# Antibody Fv designs against an actinomycete AraC family transcriptional regulator

Target sequence: MRTLQRLFAEYAGISPAWMLRRLRLIEAAERVARGEEVRWAEVAAELGYSDQAHLSRDFTAAIGSTPTAYAAAQRPTGTSPLT

Starting Fv, numbered sequentially along each chain: VH: EVQLLESGGGLEQPGGSLRLSCVVSGFFFFFYASNWVRQAPGKGLEWVAIIQGLINLKYHADSVKGRFTISRDDSKNTLFLQMNNLRAEDTAVYYCTTEIRPSADDPHSFWGQGTLVTVSS VL: DIVMTQSPLSLPVSPGEPASISCRSTQSLLDSGDNYLDWYLQKPGQSPQLLIYLSSKRSSGVPDRFSGSGSGTYFTLKISRVEAEDFGVYYCVQKLHFYRTFGQGTKLEIK

Co-folded model of the target and the binder:
Amino acid sequence: MRTLQRLFAEYAGISPAWMLRRLRLIEAAERVARGEEVRWAEVAAELGYSDQAHLSRDFTAAIGSTPTAYAAAQRPTGTSPLT
Amino acid sequence: EVQLLESGGGLEQPGGSLRLSCVVSGFFFFFYASNWVRQAPGKGLEWVAIIQGLINLKYHADSVKGRFTISRDDSKNTLFLQMNNLRAEDTAVYYCTTEIRPSADDPHSFWGQGTLVTVSS
Amino acid sequence: DIVMTQSPLSLPVSPGEPASISCRSTQSLLDSGDNYLDWYLQKPGQSPQLLIYLSSKRSSGVPDRFSGSGSGTYFTLKISRVEAEDFGVYYCVQKLHFYRTFGQGTKLEIK
């Protein structure tokens, strides 16, 4: 919650719903980094995105790459099973 | 209002070190990936490094890997670039930049004014 | 490694004329229905500013004389009528991967 307190002290135009969605995207990215399978279309539906493209745009802004590129980058080169 | 202000540039000899800082105000950048981008005099833009601190993600361009380290201090809302073993080809203006999305599908790209690093003997 | 190649590298234009700049990538920038290709303008003595994101969407405050198009590996930025404030260096950049890759830049200059 330290991040939430700073956000309220320093931000403009960010809602609690936006912040929760952002934290859930980061949680999904951490699951991928731990080696868990993540179904991005299902994450998009769960988080209230109209489609995977909207999730991908927000994920890219938050994380720095698309979900697909992120998942590929988290796997060792030459050992990725499905990329 | 969002502002990014770089500092720490200057003149250094090959093999020397500098630490660049980028102080962000008007927005806490914790939720976004942040980058260093450089531009050698009269040349184009070259990406240097990216950080997303929430997931401890750092990547560096091959040209600086092992010599430069991106980091951040969330308590000071500050991005850093530690530059070691400097070379003449590192001479450039260094920008910090972040893309901010206060609403979905409305990105705002913010860049600092840049800080000049000169490496010469 | 995604390499971005712009053409032309220099584009002399008189005010009022149209301009067109192309950008090619060595890999597709299409992901989930969007192309992760942005266009920036760097005016003399200034930091880069975002013009177009996701290949075709204008950033806030960008005049409608700027338009972006293309998909996959080939993209175009068009200026319908060049104005005095449009001169500078235009860059395409891919944002699909963590490693950002800029094109070489296209200098739009007075003919």
């Amino acid at each position: 919650m330290r991040t939430l307190q700073r956000l309220f002290a320093e931000y403009a135009g960010i809602s609690p719903a936006w912040m929760l969605r952002r934290l859930r995207l980061i949680e999904a990215a951490e699951r991928v980094a731990r080696g868990e399978e993540v179904r991005w279309a299902e994450v998009a539906a769960e988080l209230g995105y109209s489609d995977q493209a909207h999730l991908s745009r927000d994920f890219t802004a938050a994380i720095g790459s698309t979900p697909t590129a992120y998942a590929a980058a988290q796997r060792p080169t030459g050992t990725s099973p499905l990329t | 209002e969002v502002q990014l202000l770089e500092s720490g540039g200057g003149l250094e000899q090959p093999g020397g070190s500098l630490r660049l800082s980028c102080v962000v105000s008007g927005f806490f950048f914790f939720f976004y990936a942040s980058n260093w981008v450089r531009q050698a005099p009269g040349k184009g833009l070259e990406w240097v490094a990216i950080i997303q601190g929430l997931i401890n993600l750092k990547y560096h361009a091959d040209s600086v890997k092992g010599r430069f380290t991106i980091s951040r201090d969330d308590s000071k809302n500050t991005l850093f670039l530690q530059m070691n073993n400097l070379r003449a080809e590192d001479t450039a203006v260094y920008y910090c930049t972040t893309e901010i999305r206060p609403s979905a599908d409305d990105p705002h790209s913010f860049w600092g004014q840049g800080t000049l690093v000169t490496v010469s003997s | 490694d995604i390499v971005m190649t712009q053409s032309p590298l220099s584009l002399p234009v008189s005010p009022g004329e149209p301009a067109s700049i192309s950008c090619r990538s060595t890999q597709s920038l299409l992901d989930s229905g969007d192309n992760y290709l942005d266009w920036y303008l760097q005016k003399p003595g200034q930091s880069p500013q975002l013009l177009i994101y996701l290949s075709s969407k204008r950033s806030s405050g960008v005049p409608d004389r700027f338009s972006g198009s293309g998909s996959g590996t080939y993209f175009t930025l068009k200026i319908s009528r060049v104005e005095a404030e449009d001169f500078g260096v235009y860059y395409c950049v891919q944002k699909l991967h963590f490693y950002r890759t800029f094109g070489q830049g296209t200098k739009l200059e007075i003919k």

All structures and effects on binding were computed from structure predictions rather than measured.

## VH Tyr59 to Gln, VL Asp34 to Gln

VH Tyr59 grazed target Ala73 and Gln74, and VL Asp34 formed a salt bridge with target Arg57. Predicted binding was weaker, so the starting design remained the baseline. VH Gln59 made no lasting contact. VL Gln34 hydrogen-bonded to target Arg57 and the Ala53 backbone, but these neutral bonds probably could not replace the charge pair.

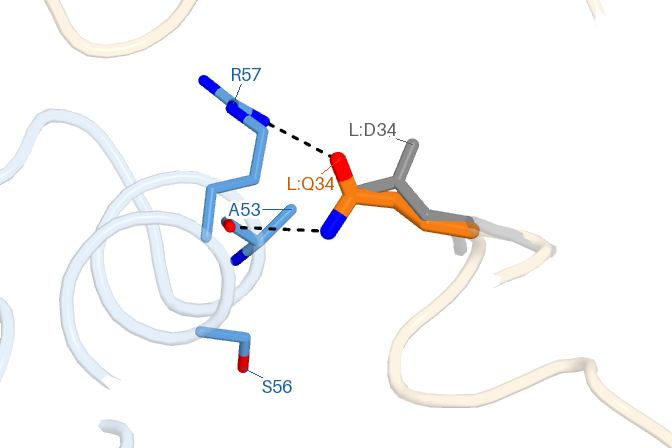
VL Asp34 (gray) to Gln (orange), with target Ala53, Ser56 and Arg57 (blue). Each close-up shows one of several predicted models, with close polar atoms joined by dashes; the description keeps to bonds found in a majority of the models.

## VH Phe27 to His, VL Asp34 to Tyr

VH Phe27 brushed target Glu10, while VL Asp34 paired with target Arg57. The design scored below the baseline. VH His27 stayed peripheral, and VL Tyr34 lay against target Ala53 and Arg57 without a compensating charge, again implicating the lost salt bridge.

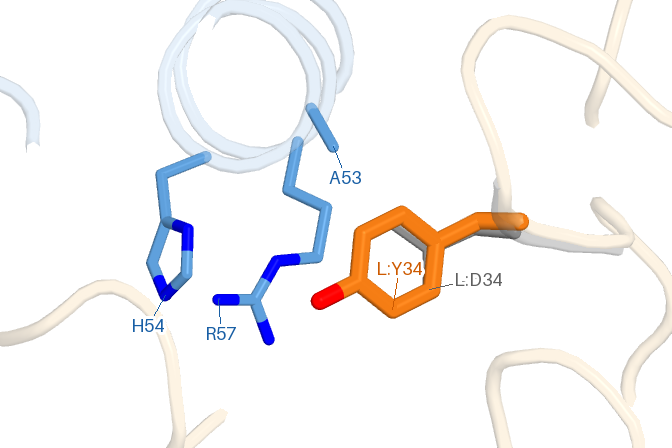
VL Asp34 to Tyr, with target Ala53, His54 and Arg57.

## VH Tyr59 to Trp, VL Asp31 to Asn

VH Tyr59 sat at the interface edge, and VL Asp31 hydrogen-bonded to target Thr66. Predicted affinity held level, and neither edit was kept. VH Trp59 met target Ala73. VL Asn31 still touched target Thr66 without the hydrogen bond, suggesting that a similarly shaped polar residue could suffice.

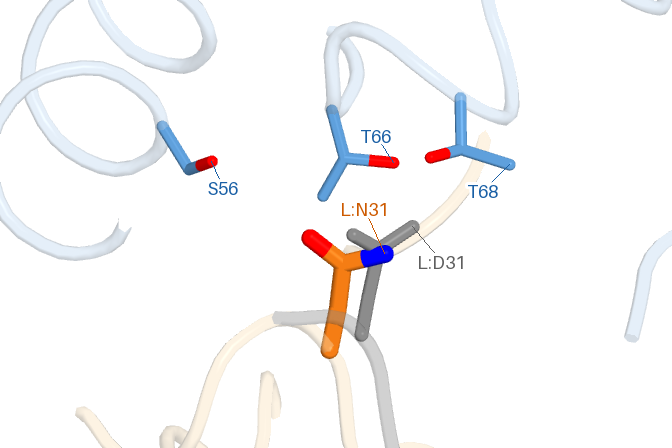
VL Asp31 to Asn, with target Ser56, Thr66 and Thr68.

## VH Ile55 to Asn, VL Ser32 to Ala

VH Ile55 contacted target Ile26, Glu30, Ile63 and Tyr70; VL Ser32 skimmed target Gln52, Ala53 and Ser56. Predicted affinity rose, and this design became the baseline. VH Asn55 retained only target Ile26, and VL Ala32 settled against target Gln52. VH Gly53 gained a backbone hydrogen bond with target Ala62, while the VH Gln52 bond moved from that residue to the Ile63 backbone. CDR-H2 may have seated better, though neither edit was tested alone.

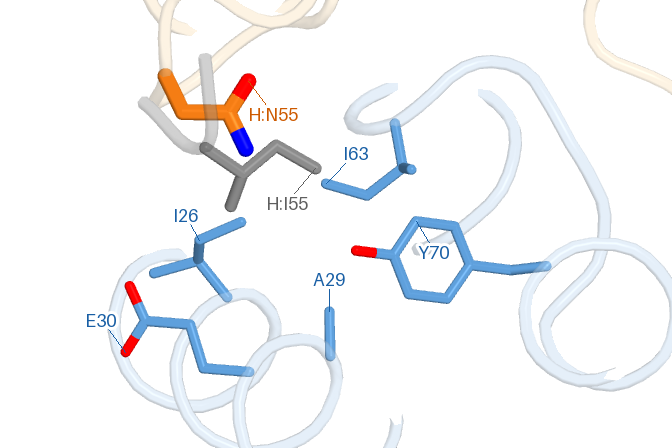
VH Ile55 to Asn, with target Ile26, Glu30, Ile63 and Tyr70.

## VH Phe28 to Asp, VL Asp31 to Phe

VH Phe28 rested on target Leu7 and Tyr11, and VL Asp31 bonded to target Thr66. Predicted binding was much weaker. VH Asp28 traded hydrophobic contact for likely repulsion from target Glu10. VL Phe31 spread over target Ser56, Thr66, Pro67 and Thr68, perhaps too bulky for this largely polar patch.

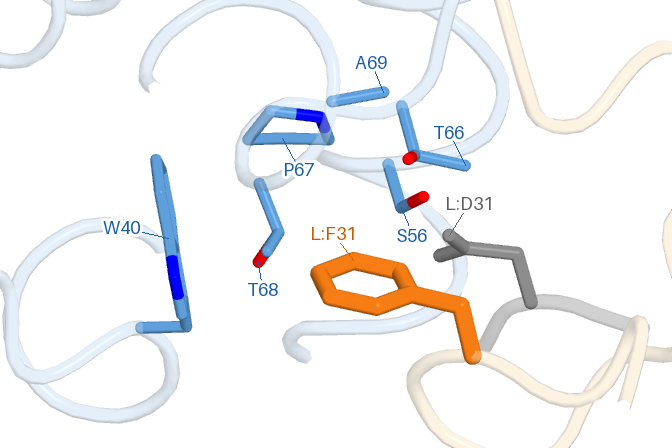
VL Asp31 to Phe, with target Ser56, Thr66, Pro67 and Thr68.

## VH Glu99 to Asp, VL Asp34 to Leu

VH Glu99 lightly touched target Ala61; VL Asp34 supplied the salt bridge to target Arg57. The edits were predicted to weaken binding. VH Asp99 changed little, while VL Leu34 offered target Ala53 and Arg57 only nonpolar contact. Every uncharged replacement at VL 34 had thus accompanied a decline, pointing to a need for the carboxylate.

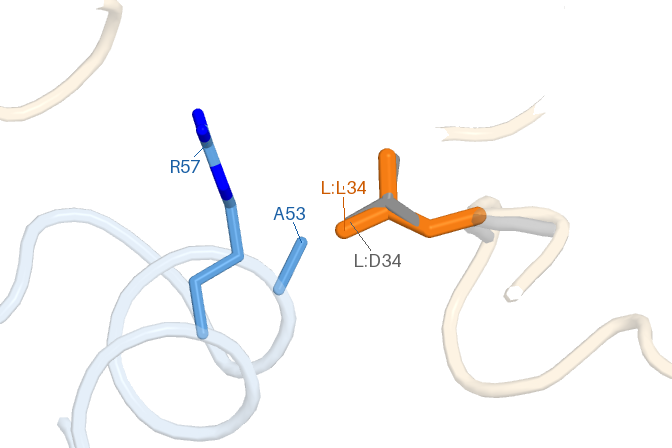
VL Asp34 to Leu, with target Ala53 and Arg57.

## VH Phe28 to Val, VL Arg100 to Lys

VH Phe28 covered target Leu7 and Tyr11, and VL Arg100 hydrogen-bonded to the target Gly64 backbone. The design scored about even with the baseline and was not adopted. VH Val28 kept target Tyr11 and VL Lys100 kept the bond, so both apparently preserved what mattered.

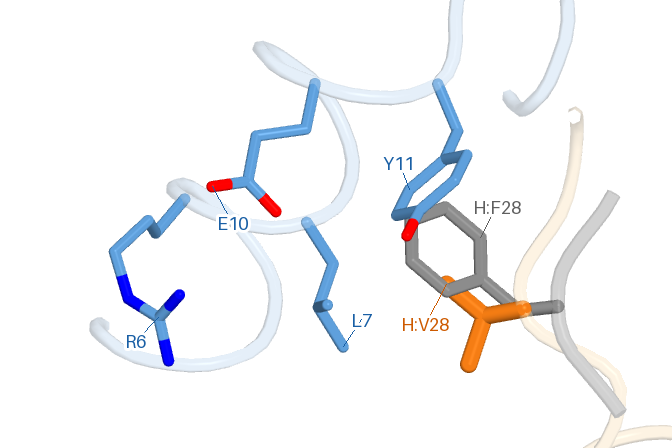
VH Phe28 to Val, with target Leu7, Glu10 and Tyr11.

## VH Ala33 to Pro, VH Leu54 to Tyr

VH Ala33 made backbone hydrogen bonds with target Ala61 and Ala62, and VH Leu54 touched target Arg22 and Ile26. Predicted affinity fell. The pose shifted, VH Tyr54 reached target Ile26 and Glu30, and both VH Pro33 and VH Gly53 lacked the earlier backbone bonds. Proline has no amide hydrogen to donate, which plausibly disrupted this pairing.

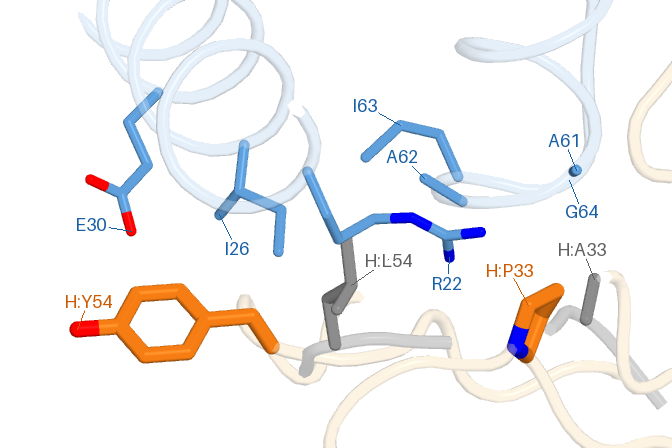
VH Leu54 to Tyr and VH Ala33 to Pro, with target Ile26, Glu30, Ala61 and Ala62.

## VH Ser103 to Phe, VL Leu96 to Arg

VH Ser103 had no stable target contact; VL Leu96 paired backbone to backbone with target Thr66. Predicted binding was essentially unchanged, and the baseline stood. VH Phe103 found no partner, and VL Arg96 retained the pairing, which presumably depended little on the side chain.

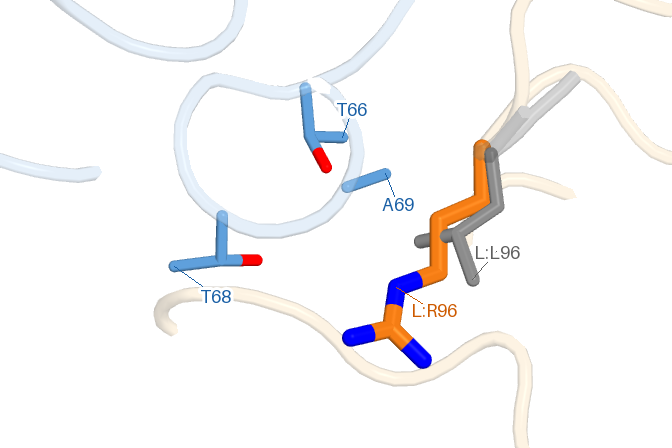
VL Leu96 to Arg, with target Thr66, Thr68 and Ala69.

## VL Tyr36 to Ser, VL Phe98 to Arg

VL Tyr36 lay against target Thr60 and Thr66, while VL Phe98 grazed target Gly64, Ser65 and Ala73. This design scored below the baseline. VL Arg98 remained marginal, and VL Ser36 only brushed target Thr66, making the lost aromatic packing the likelier cause.

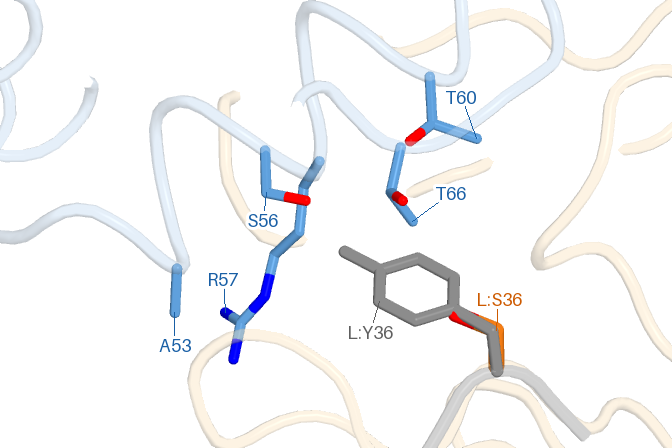
VL Tyr36 to Ser, with target Arg57, Thr60 and Thr66.

## VL Leu96 to Phe, VL Phe98 to Thr

VL Leu96 contacted target Thr66, and VL Phe98 loosely bordered target Gly64 and Ser65. Predicted affinity hardly moved, so the edits were dropped. VL Thr98 stayed loose. VL Phe96 extended to target Thr68 and Ala69 while keeping the backbone bond, which again seemed to matter more than the side chain.

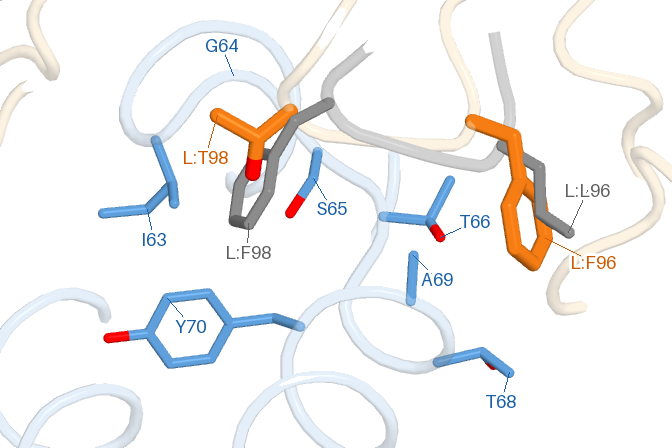
VL Leu96 to Phe and VL Phe98 to Thr, with target Gly64, Ser65, Thr66, Thr68 and Ala69.

## VH Ser103 to Leu, VL Phe98 to Met

VH Ser103 lacked a steady partner, and VL Phe98 only skimmed the target. The design scored level with the baseline, which was retained. VH Leu103 reached target Trp18, and VL Met98 fitted against target Ile63, Gly64, Ser65 and Tyr70. Why these contacts brought no predicted gain was unclear.

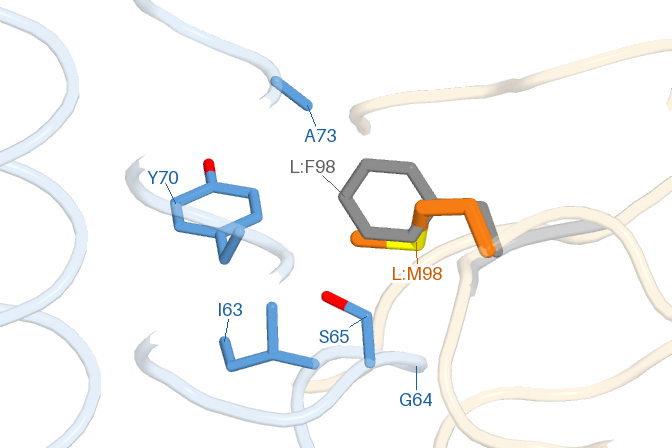
VL Phe98 to Met, with target Ile63, Gly64, Ser65 and Tyr70.

## VH Tyr32 to Phe, VH Leu54 to Phe

VH Tyr32 touched target Ala61, and VH Leu54 met target Arg22 and Ile26. Predicted binding stayed similar, and neither edit was kept. VH Phe32 added target Trp18, and VH Phe54 added target Leu23 and Ala62. VH Arg101, however, lost its salt bridge to target Asp58, possibly offsetting the extra packing.

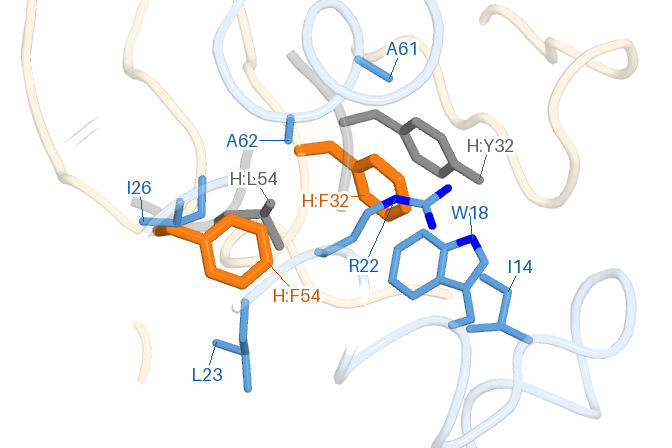
VH Leu54 to Phe and VH Tyr32 to Phe, with target Trp18, Arg22, Leu23, Ile26 and Ala61.

## VH Phe28 to Leu, VL Asp31 to Pro

VH Phe28 contacted target Leu7 and Tyr11; VL Asp31 hydrogen-bonded to target Thr66. Predicted affinity fell sharply. VH Leu28 maintained hydrophobic contact, with target Tyr11 and Ile14, whereas VL Pro31 only grazed target Thr66 and Thr68. Since valine had been tolerated at VH 28, the proline was the likelier cause, perhaps by distorting CDR-L1.

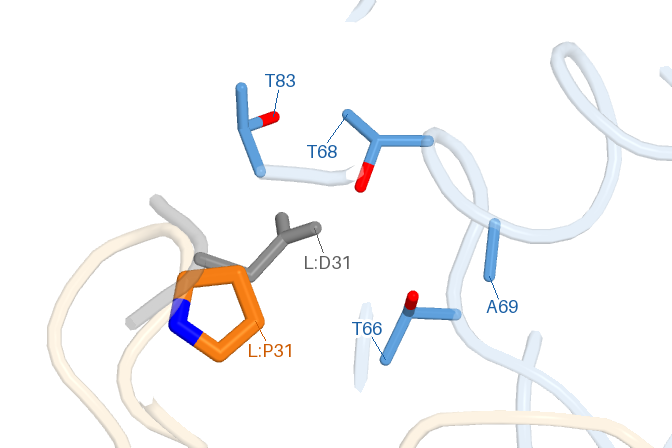
VL Asp31 to Pro, with target Thr66, Thr68 and Ala69.

## VH Ala104 to Glu, VL Phe98 to Leu

VH Ala104 brushed target His54, and VL Phe98 brushed target Gly64, Ser65 and Ala73. The pair was predicted to strengthen binding and was carried forward. VL Leu98 nestled against target Gly64, Ser65 and Tyr70. New hydrogen bonds joined VH Gln52 to target Tyr70 and VL Tyr36 to the target Arg57 backbone. VH Glu104 lay near target His54 and Arg57, where its charge may have helped. Methionine at VL 98 had made similar contacts without benefit, so packing there did not by itself explain the gain.

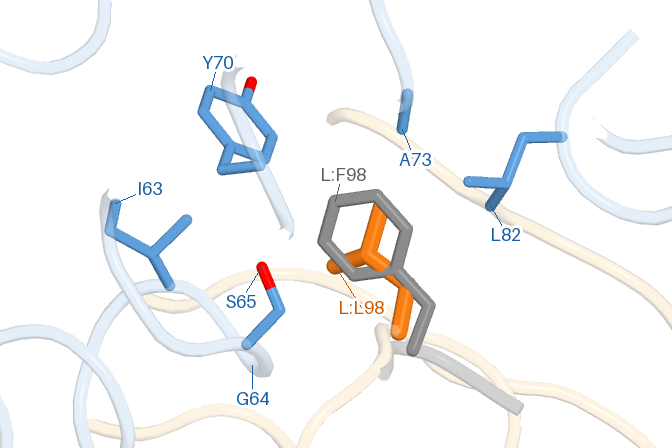
VL Phe98 to Leu, with target Gly64, Ser65 and Tyr70.

## VH Phe30 to Ile, VH Pro107 to Glu

Neither VH Phe30 nor VH Pro107 touched the target consistently. Predicted binding was stronger, and the design became the baseline. The new residues also made no steady contact, although VH Phe28 gained target Ile14 and VH Phe31 took over target Arg22 from VH Leu54. The effect was probably indirect, and the contacts did not explain it.

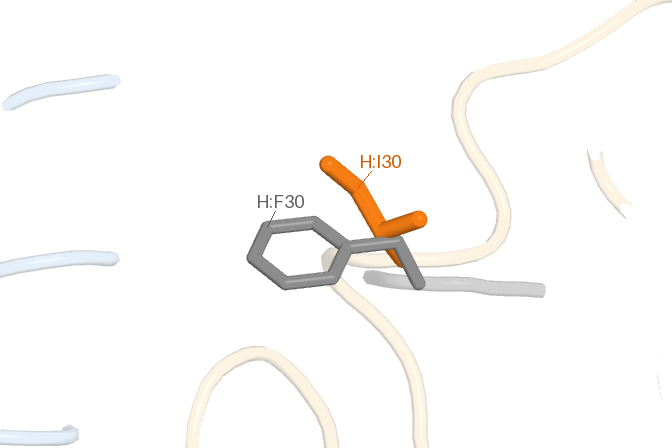
VH Phe30 to Ile, with no target residue near enough to show.

## VH Arg101 to Gln, VL Lys95 to His

VH Arg101 formed a salt bridge with target Asp58 and lay against target Ala61 and the like-charged Arg57. VL Lys95 touched target Thr60. The edits were predicted to weaken binding. Both new side chains made only glancing contact, and losing the salt bridge and packing probably outweighed any relief of repulsion.

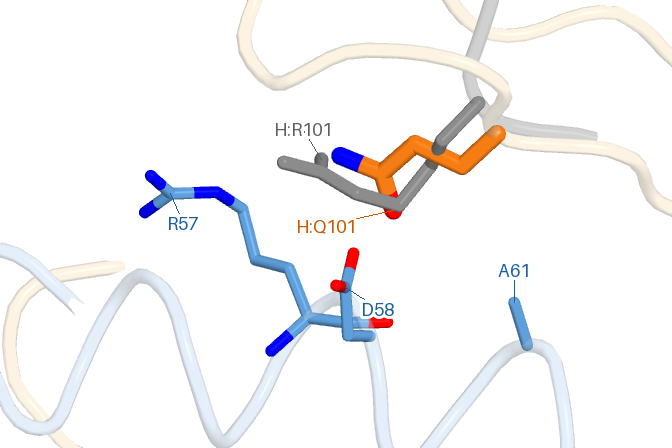
VH Arg101 to Gln, with target Arg57, Asp58 and Ala61.

## VH Gln52 to Gly, VH Arg101 to Pro

VH Gln52 hydrogen-bonded to target Tyr70 and the Ile63 backbone, and VH Arg101 paired with target Asp58. Predicted affinity fell. VH Gly52 had no side chain to make those bonds, and VH Pro101 retained only target Ala61. Either loss could have been responsible.

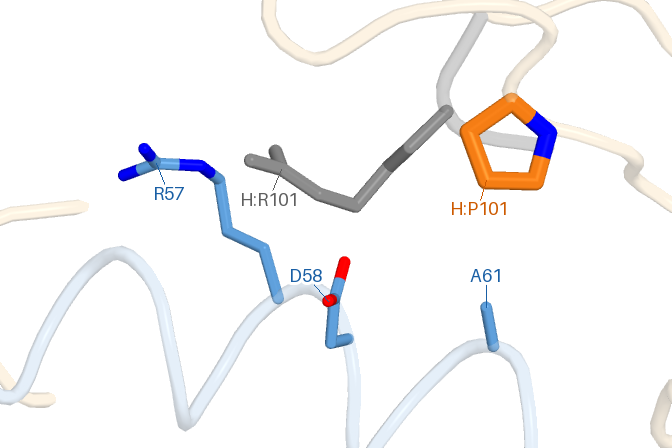
VH Arg101 to Pro, with target Arg57, Asp58 and Ala61.

## Final design and target preferences

The best design combined VH Ile30, Asn55, Glu104 and Glu107 with VL Ala32 and Leu98. It scored far above the start, with a confidently predicted interface.

Final Fv: VH: EVQLLESGGGLEQPGGSLRLSCVVSGFFFIFYASNWVRQAPGKGLEWVAIIQGLNNLKYHADSVKGRFTISRDDSKNTLFLQMNNLRAEDTAVYYCTTEIRPSEDDEHSFWGQGTLVTVSS VL: DIVMTQSPLSLPVSPGEPASISCRSTQSLLDAGDNYLDWYLQKPGQSPQLLIYLSSKRSSGVPDRFSGSGSGTYFTLKISRVEAEDFGVYYCVQKLHLYRTFGQGTKLEIK

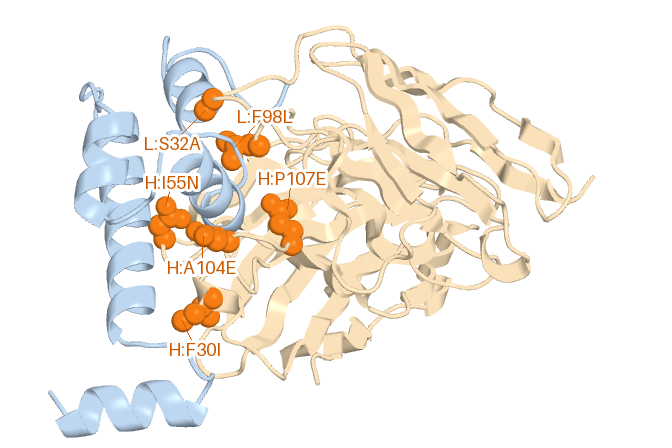
The final complex, with the target pale blue, the Fv pale orange and side chains that differ from the start as orange spheres.

The predictions favored complementary charges on the target's Arg57–Asp58 pair: aspartate at VL 34 and arginine at VH 101. They also favored hydrogen bonds along target Ala61 to Thr66, made by the backbones of VH Ala33, VH Gly53 and VL Leu96, by glutamine at VH 52, and by arginine or lysine at VL 100.

Around these anchors, the preferred side chains were tyrosine at VL 36 against target Thr60, a small polar residue at VL 31 beside target Thr66, and hydrophobic residues at VH 28, 31 and 54 over target Tyr11, Trp18 and Ile26, respectively. Asparagine at VH 55 and leucine at VL 98 accompanied gains, whereas added bulk alone gave no evident benefit. Because edits came in pairs, individual assignments remained inferences. The predictions disfavored neutralizing either salt bridge, shrinking VL 36 or VH 52, and placing proline at VH 33, proline or phenylalanine at VL 31, or an acid at VH 28 near target Glu10.